The binder covers a surface of helices and strands on an antibiotic biosynthesis monooxygenase from Burkholderiales, where nonpolar side chains lie among polar and charged ones.

Target sequence: MSIKFIVAIISTSAQHAEDVERALERAVPEVRKESGCLQYDLHRDQTRPGRFVMIERWRDAEALKAHGEAAAFKALSEVLSTRATLDIADLAAVV

Starting minibinder, 64 residues: SKRVKGFVASAPVEMAEDELKVYIRFRRRMANGDDDEDLDEEEREYNRRVIKKLFSKAISALSQ

Structure prediction before any mutation:
Amino acid sequence: MSIKFIVAIISTSAQHAEDVERALERAVPEVRKESGCLQYDLHRDQTRPGRFVMIERWRDAEALKAHGEAAAFKALSEVLSTRATLDIADLAAVV
Amino acid sequence: SKRVKGFVASAPVEMAEDELKVYIRFRRRMANGDDDEDLDEEEREYNRRVIKKLFSKAISALSQ
């Protein structure tokens, strides 16, 4: 079992940026309560308005799967499903 | 209906062919900044359900 390192990129328009940021902010404390969540930190891309980055670590693959099925992600997806794209990098440490 | 694989959030996700069409259109609309103004409410609701499902499946696909 190895830690899952995830970077999630959320891209939205100027019209939706405030609603999307609020939804991401609301998700953070709930996701951090998930027992497999080791890191869930929301960032705003300073060079791309409406682009947000979540930097994540999960205890193992099962924890990440549980997150994708959990209430916090479902609530977030309700907001994102009409307002933003989600792109995910599943990372392996090189150094 | 026929099942296909597509990439959602850089993960391979199995979906119905009509769901893939929904997803491709969704990406196009988000890129253009448009919403679903040309769809009726029933279609919008179906599309929302598909996108939410695909987001969850994408996360789950990375958990293998």

All structures and binding outcomes here are computed, not measured. Each mutant is built on the best design so far, the incumbent, and compared with it. Substitutions are always in the binder and carry forward only when the mutant becomes the incumbent.

## Position 52

Up, down or flat: how does K52Y affect binding?

Result: Down, by prediction. In the binder's second helix, Lys52 forms a salt bridge with target Glu78. Tyrosine keeps a contact with target Ser77 and reaches Phe73 and Lys74, but this probably does not repay the lost charge pair. The starting design remains the incumbent.

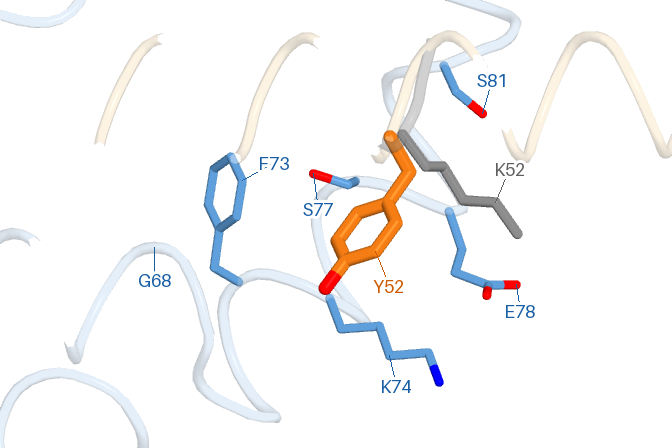
K52Y near target Phe73, Lys74, Ser77 and Glu78, with the old side chain gray, the new one orange and target residues blue. Throughout, dashed lines are the polar contacts of just the one model drawn; the description keeps to bonds found in a majority of the models.

## Position 26

Assume F26A is introduced. Is binding predicted to drop?

Result: Yes, it is predicted to drop. Phe26, in the binder's first helix, lies against target Ser81, Ala84 and Thr85. Alanine makes no lasting contact, apparently being too short to reach them.

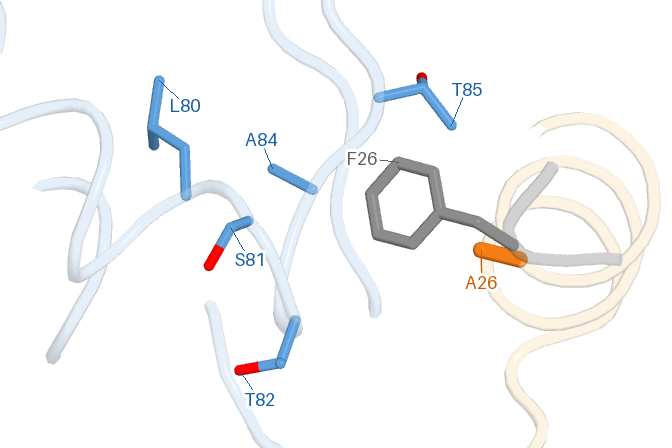
F26A beside target Ser81, Ala84 and Thr85.

## Positions 9 and 55

Do A9M and F55I make the binder less effective?

Result: Yes, less effective as modelled. Binder loop residue Ala9 shares a backbone hydrogen bond with target Ile88, which is absent with methionine. In the binder's second helix, Phe55 meets the nonpolar target residues Phe73, Leu80 and Leu86, whereas isoleucine reaches only Phe73. Either loss could be responsible.

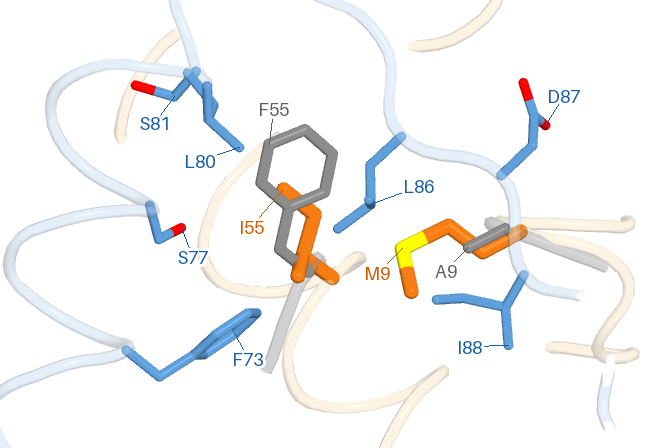
A9M and F55I with target Phe73, Leu80, Leu86 and Ile88.

## Position 26 again

In which direction does F26Y push binding?

Result: Nowhere much; predicted binding stays put. Tyrosine still covers target Ala84 and Thr85, leaving Ser81 but adding a hydrogen bond to the Ala84 backbone. Either aromatic ring seems to suit this spot, and the incumbent is unchanged.

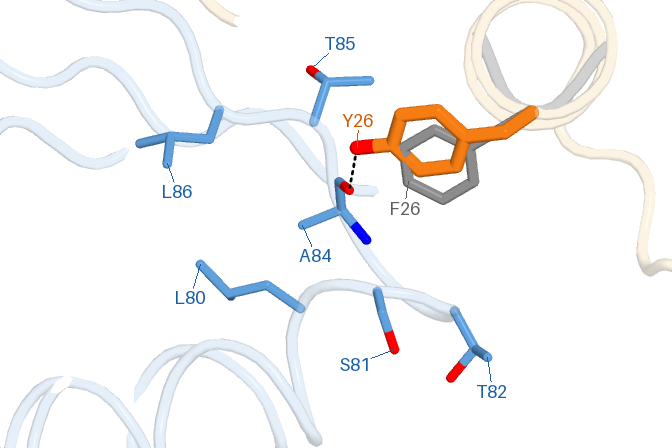
F26Y beside target Ser81, Ala84 and Thr85.

## Positions 26 and 59

Is F26S with I59N harmful or helpful to the complex?

Result: Very harmful, by prediction. The binder cannot be placed reliably, so its new contacts are unknown. Small polar groups replace both its Phe26 ring and its second-helix Ile59, which rests on target Leu64, Gly68, Phe73 and Ile88. Lost nonpolar packing is a plausible cause.

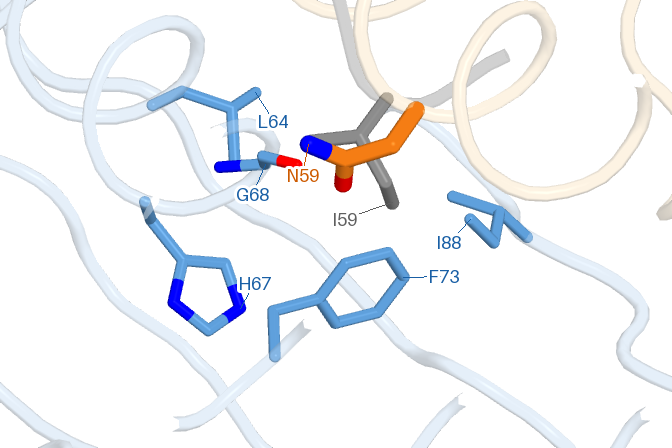
I59N near target Leu64, Gly68, Phe73 and Ile88.

## Position 63

Up, down or flat: what does S63A do to binding?

Result: Up, as computed. At the end of the binder's second helix, Ser63 touches target Ala61 and Lys65, and alanine adds Leu64. A methyl group may suit these carbon-rich surroundings better than a hydroxyl. This mutant becomes the incumbent.

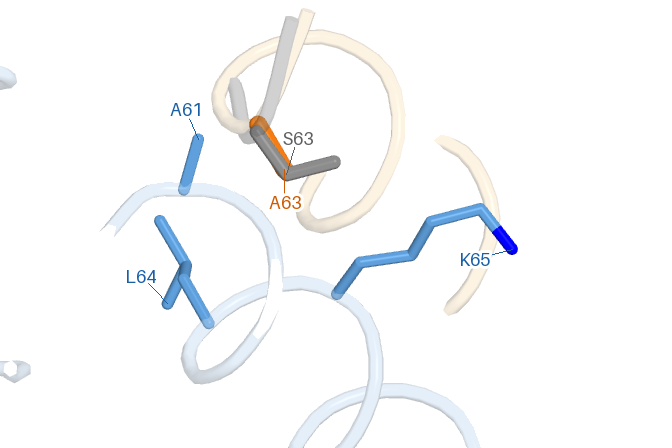
S63A against target Ala61, Leu64 and Lys65.

## Positions 27 and 62

Suppose R27D and L62S are introduced. Is binding expected to fall?

Result: Yes, it is expected to fall. Arg27, in the binder's first helix, pairs with target Asp87; aspartate loses that salt bridge and brings a like charge. In the binder's second helix, replacing Leu62 with serine preserves the backbone hydrogen bond to target Lys4 but gives up contact with target Ile88. Both changes may contribute.

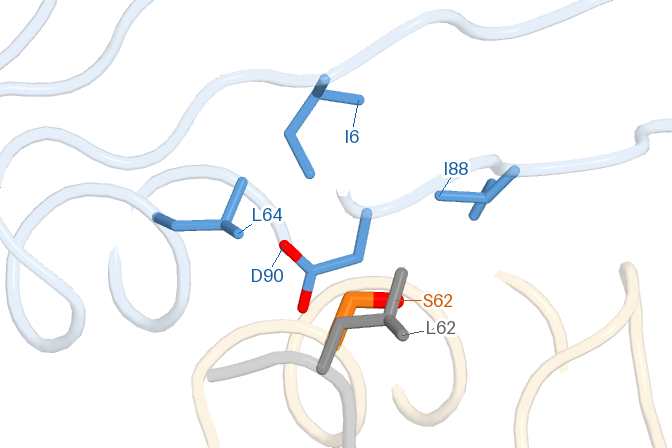
L62S near target Ile88 and Asp90.

## Position 48

Does R48L render the binder less effective?

Result: Yes, far less effective in the prediction. Arg48, in the binder's second helix, leans on target Thr82, while leucine meets Ser81 instead. That small shift does not explain so large a drop, though removing positive charge near target Glu78 might matter.

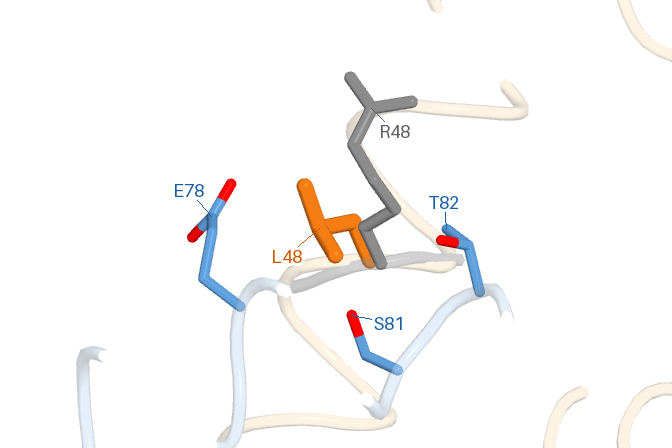
R48L with target Glu78, Ser81 and Thr82.

## Position 10

Which way does S10G move binding?

Result: Upward, as modelled. Binder loop residue Ser10 only grazes target Asp87 and Ile88, and glycine has no persistent contact, so contacts do not explain the gain. Glycine's flexibility may help the loop settle against the target strand. S10G joins S63A in the incumbent.

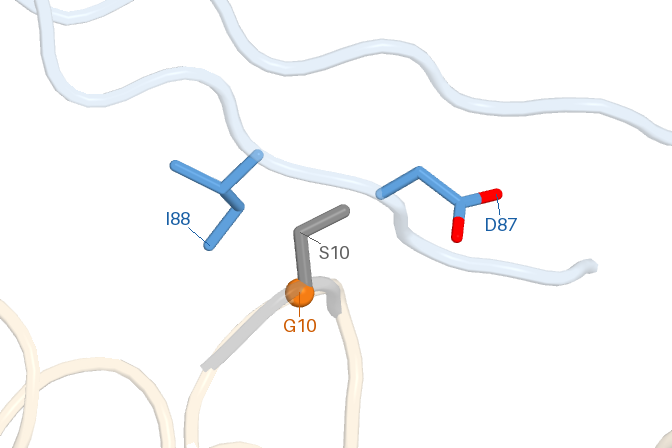
S10G near target Asp87 and Ile88.

## Positions 59 and 64

Do I59Y and Q64S harm or help the complex?

Result: Neither; the pair is predicted to be roughly neutral. Binder Tyr59 keeps isoleucine's contacts and adds target His67 and Ile88. The binder's terminal Gln64 merely brushes target Lys4, and serine holds no contact. Binder Leu62 also loses its hydrogen bond to that lysine, so gains and losses may cancel. Neither substitution is kept.

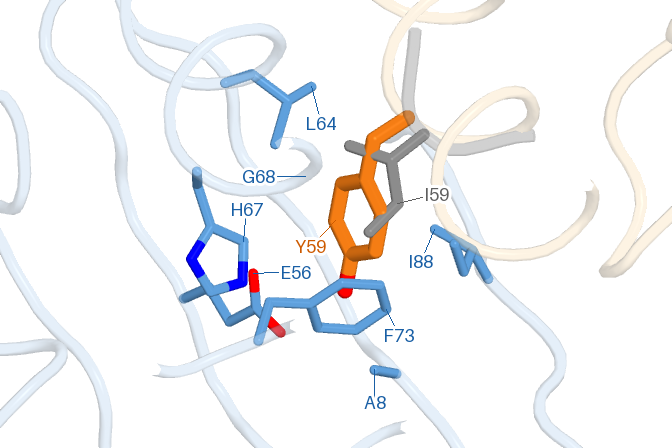
I59Y among target Leu64, His67, Gly68, Phe73 and Ile88.

## Position 30

Up, down or flat: how does binding respond to M30Y?

Result: Sharply down, by prediction. Met30, in the binder's first helix, lies along target Thr82, Arg83, Ala84 and Thr85. Of these, tyrosine keeps only Thr85, turning to hydrogen-bond with the backbone of target Ser11 and Thr12. The rigid ring probably cannot follow the surface that flexible methionine fits.

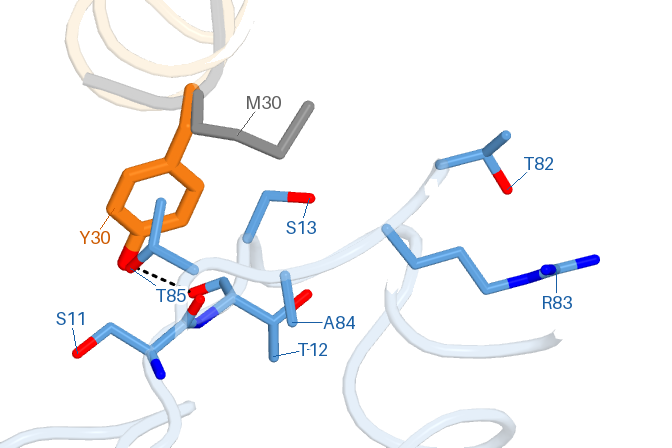
M30Y with target Ser11, Thr12 and Thr82 through Thr85.

## Positions 21 and 26

Assume K21E and F26Y are made together. Is binding predicted to drop?

Result: No, it is predicted to rise. The incumbent's Phe26 touches only target Ser81, while tyrosine also covers Ala84 and Thr85 and hydrogen-bonds to the Ala84 backbone. Position 21, in the binder's first helix, has no lasting target contact with either charge. Elsewhere, binder Arg48 gains a salt bridge with target Glu78. F26Y alone is neutral in the starting design and K21E is untested alone, so neither earns sole credit. Both enter the incumbent.

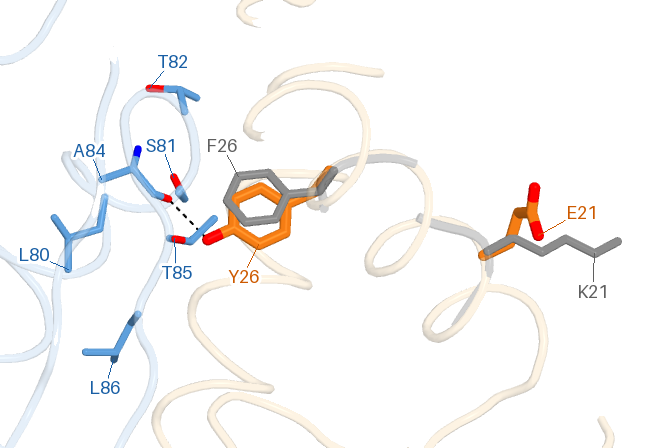
F26Y and K21E, shown with target Ser81, Ala84 and Thr85.

## Positions 30 and 51

Do M30K and I51L leave the binder less effective?

Result: Yes, less effective as computed. Binder Lys30 hydrogen-bonds to the backbone of target Thr82 but lacks methionine's close fit against Thr82 and Ala84. In the binder's second helix, Leu51 meets target Ser81 just as isoleucine does. The contacts point toward position 30, although the effects are not separated.

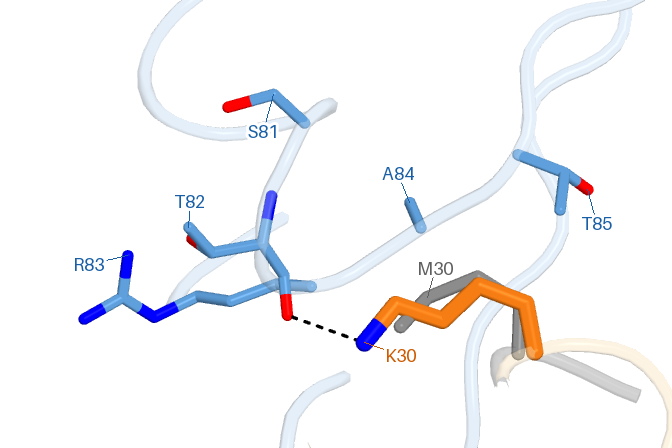
M30K beside target Thr82, Arg83, Ala84 and Thr85.

## Positions 9 and 26

In which direction do A9K and Y26L push binding?

Result: Steeply downward, by prediction. No trustworthy arrangement of the complex emerges. Lysine may crowd the binder loop where it meets target Leu86 and Ile88, and leucine lacks the ring and hydroxyl that engage target Ala84. Either or both could matter.

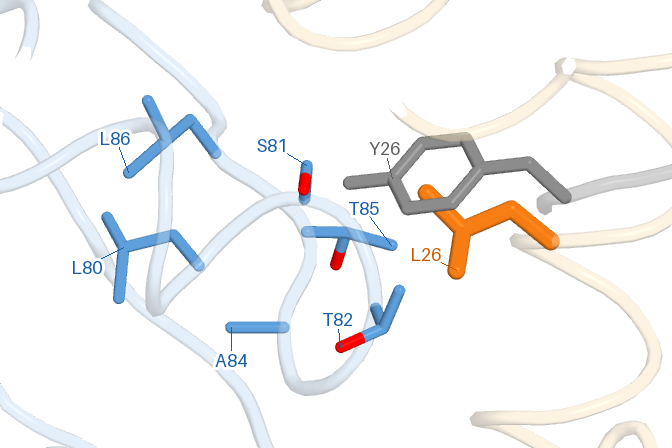
Y26L near target Ser81, Ala84 and Thr85.

## Positions 9 and 63

Is A9L with A63E harmful or helpful?

Result: Very harmful, as modelled. Binder Leu9 still touches target Leu86 and Ile88 but, like methionine, loses the backbone hydrogen bond. Binder Glu63 retains target Ala61 while losing Leu64 and Lys65. Both sites may have little room, though their shares of the damage are unknown.

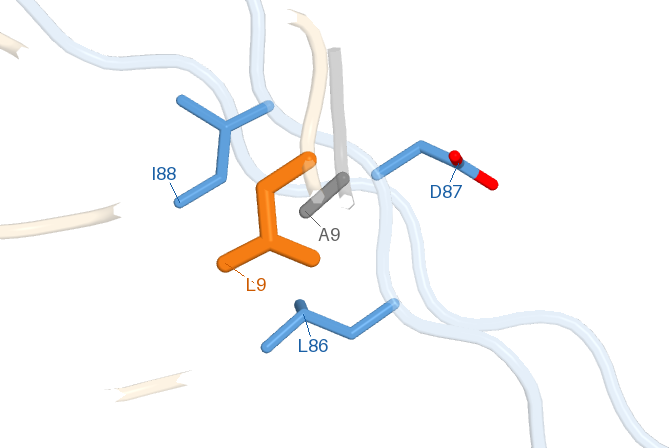
A9L against target Leu86, Asp87 and Ile88.

## Positions 55 and 63

Up, down or flat: how do F55Y and A63S affect binding?

Result: About flat, by prediction. Binder Tyr55 stays on target Phe73 and Leu86, leaves Ser77 and adds a hydrogen bond to the Leu86 backbone. Binder Ser63 keeps alanine's contacts here, including target Leu64. The new bond might offset undoing S63A, but F55Y is not tested alone. The incumbent stands.

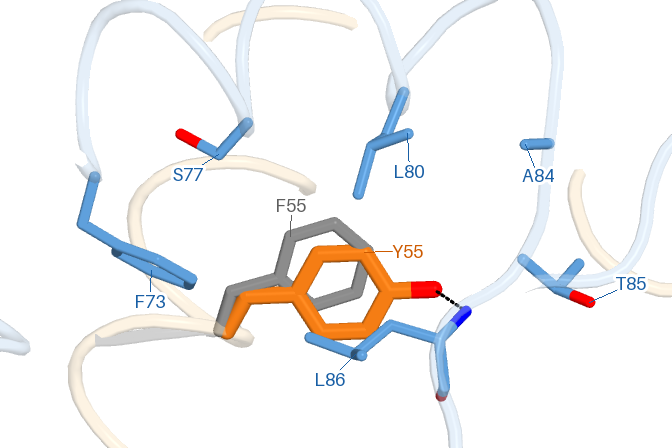
F55Y with target Phe73, Ser77 and Leu86.

## What the target wants

The best design carries S10G, K21E, F26Y and S63A. It is predicted to bind far better than the start, with a confidently modelled interface.

Final sequence: SKRVKGFVAGAPVEMAEDELEVYIRYRRRMANGDDDEDLDEEEREYNRRVIKKLFSKAISALAQ

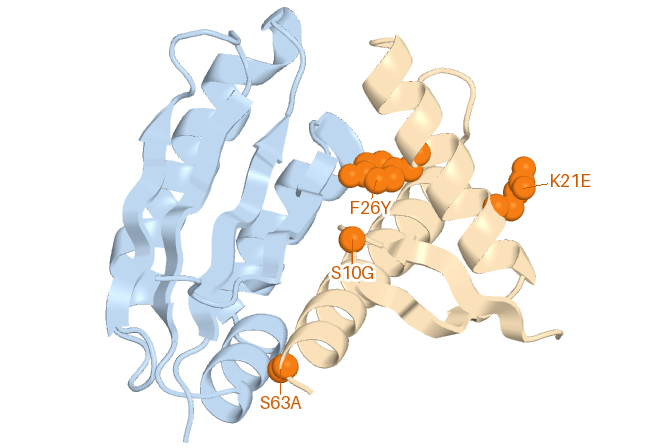
The whole final complex, with the target pale blue, the binder pale orange and side chains that differ from the start as orange spheres.

On the binder's first helix, the predictions favor an aromatic ring at position 26 and a flexible methionine at 30, covering target Ser81 through Thr85. On the second, they favor positive charges at 48 and 52 near target Glu78, and a small residue at 63, preferably alanine. In the binder loop, glycine is preferred to serine at 10.

Paired substitutions give less certain support to binder Ala9, whose backbone bonds to target Ile88, and to binder Arg27 opposite target Asp87. They also suggest large nonpolar or aromatic side chains at binder positions 55, 59 and 62, over target Leu64, Phe73, Leu86 and Ile88.

The predictions disfavor shrinking position 26, putting tyrosine at 30 and removing the charge at 48 or 52. Mutants with long side chains at 9, acids at 27 or 63, or small polar residues at 59 or 62 also fare poorly. An added hydrogen bond does not reliably improve predicted binding, especially when existing packing is lost.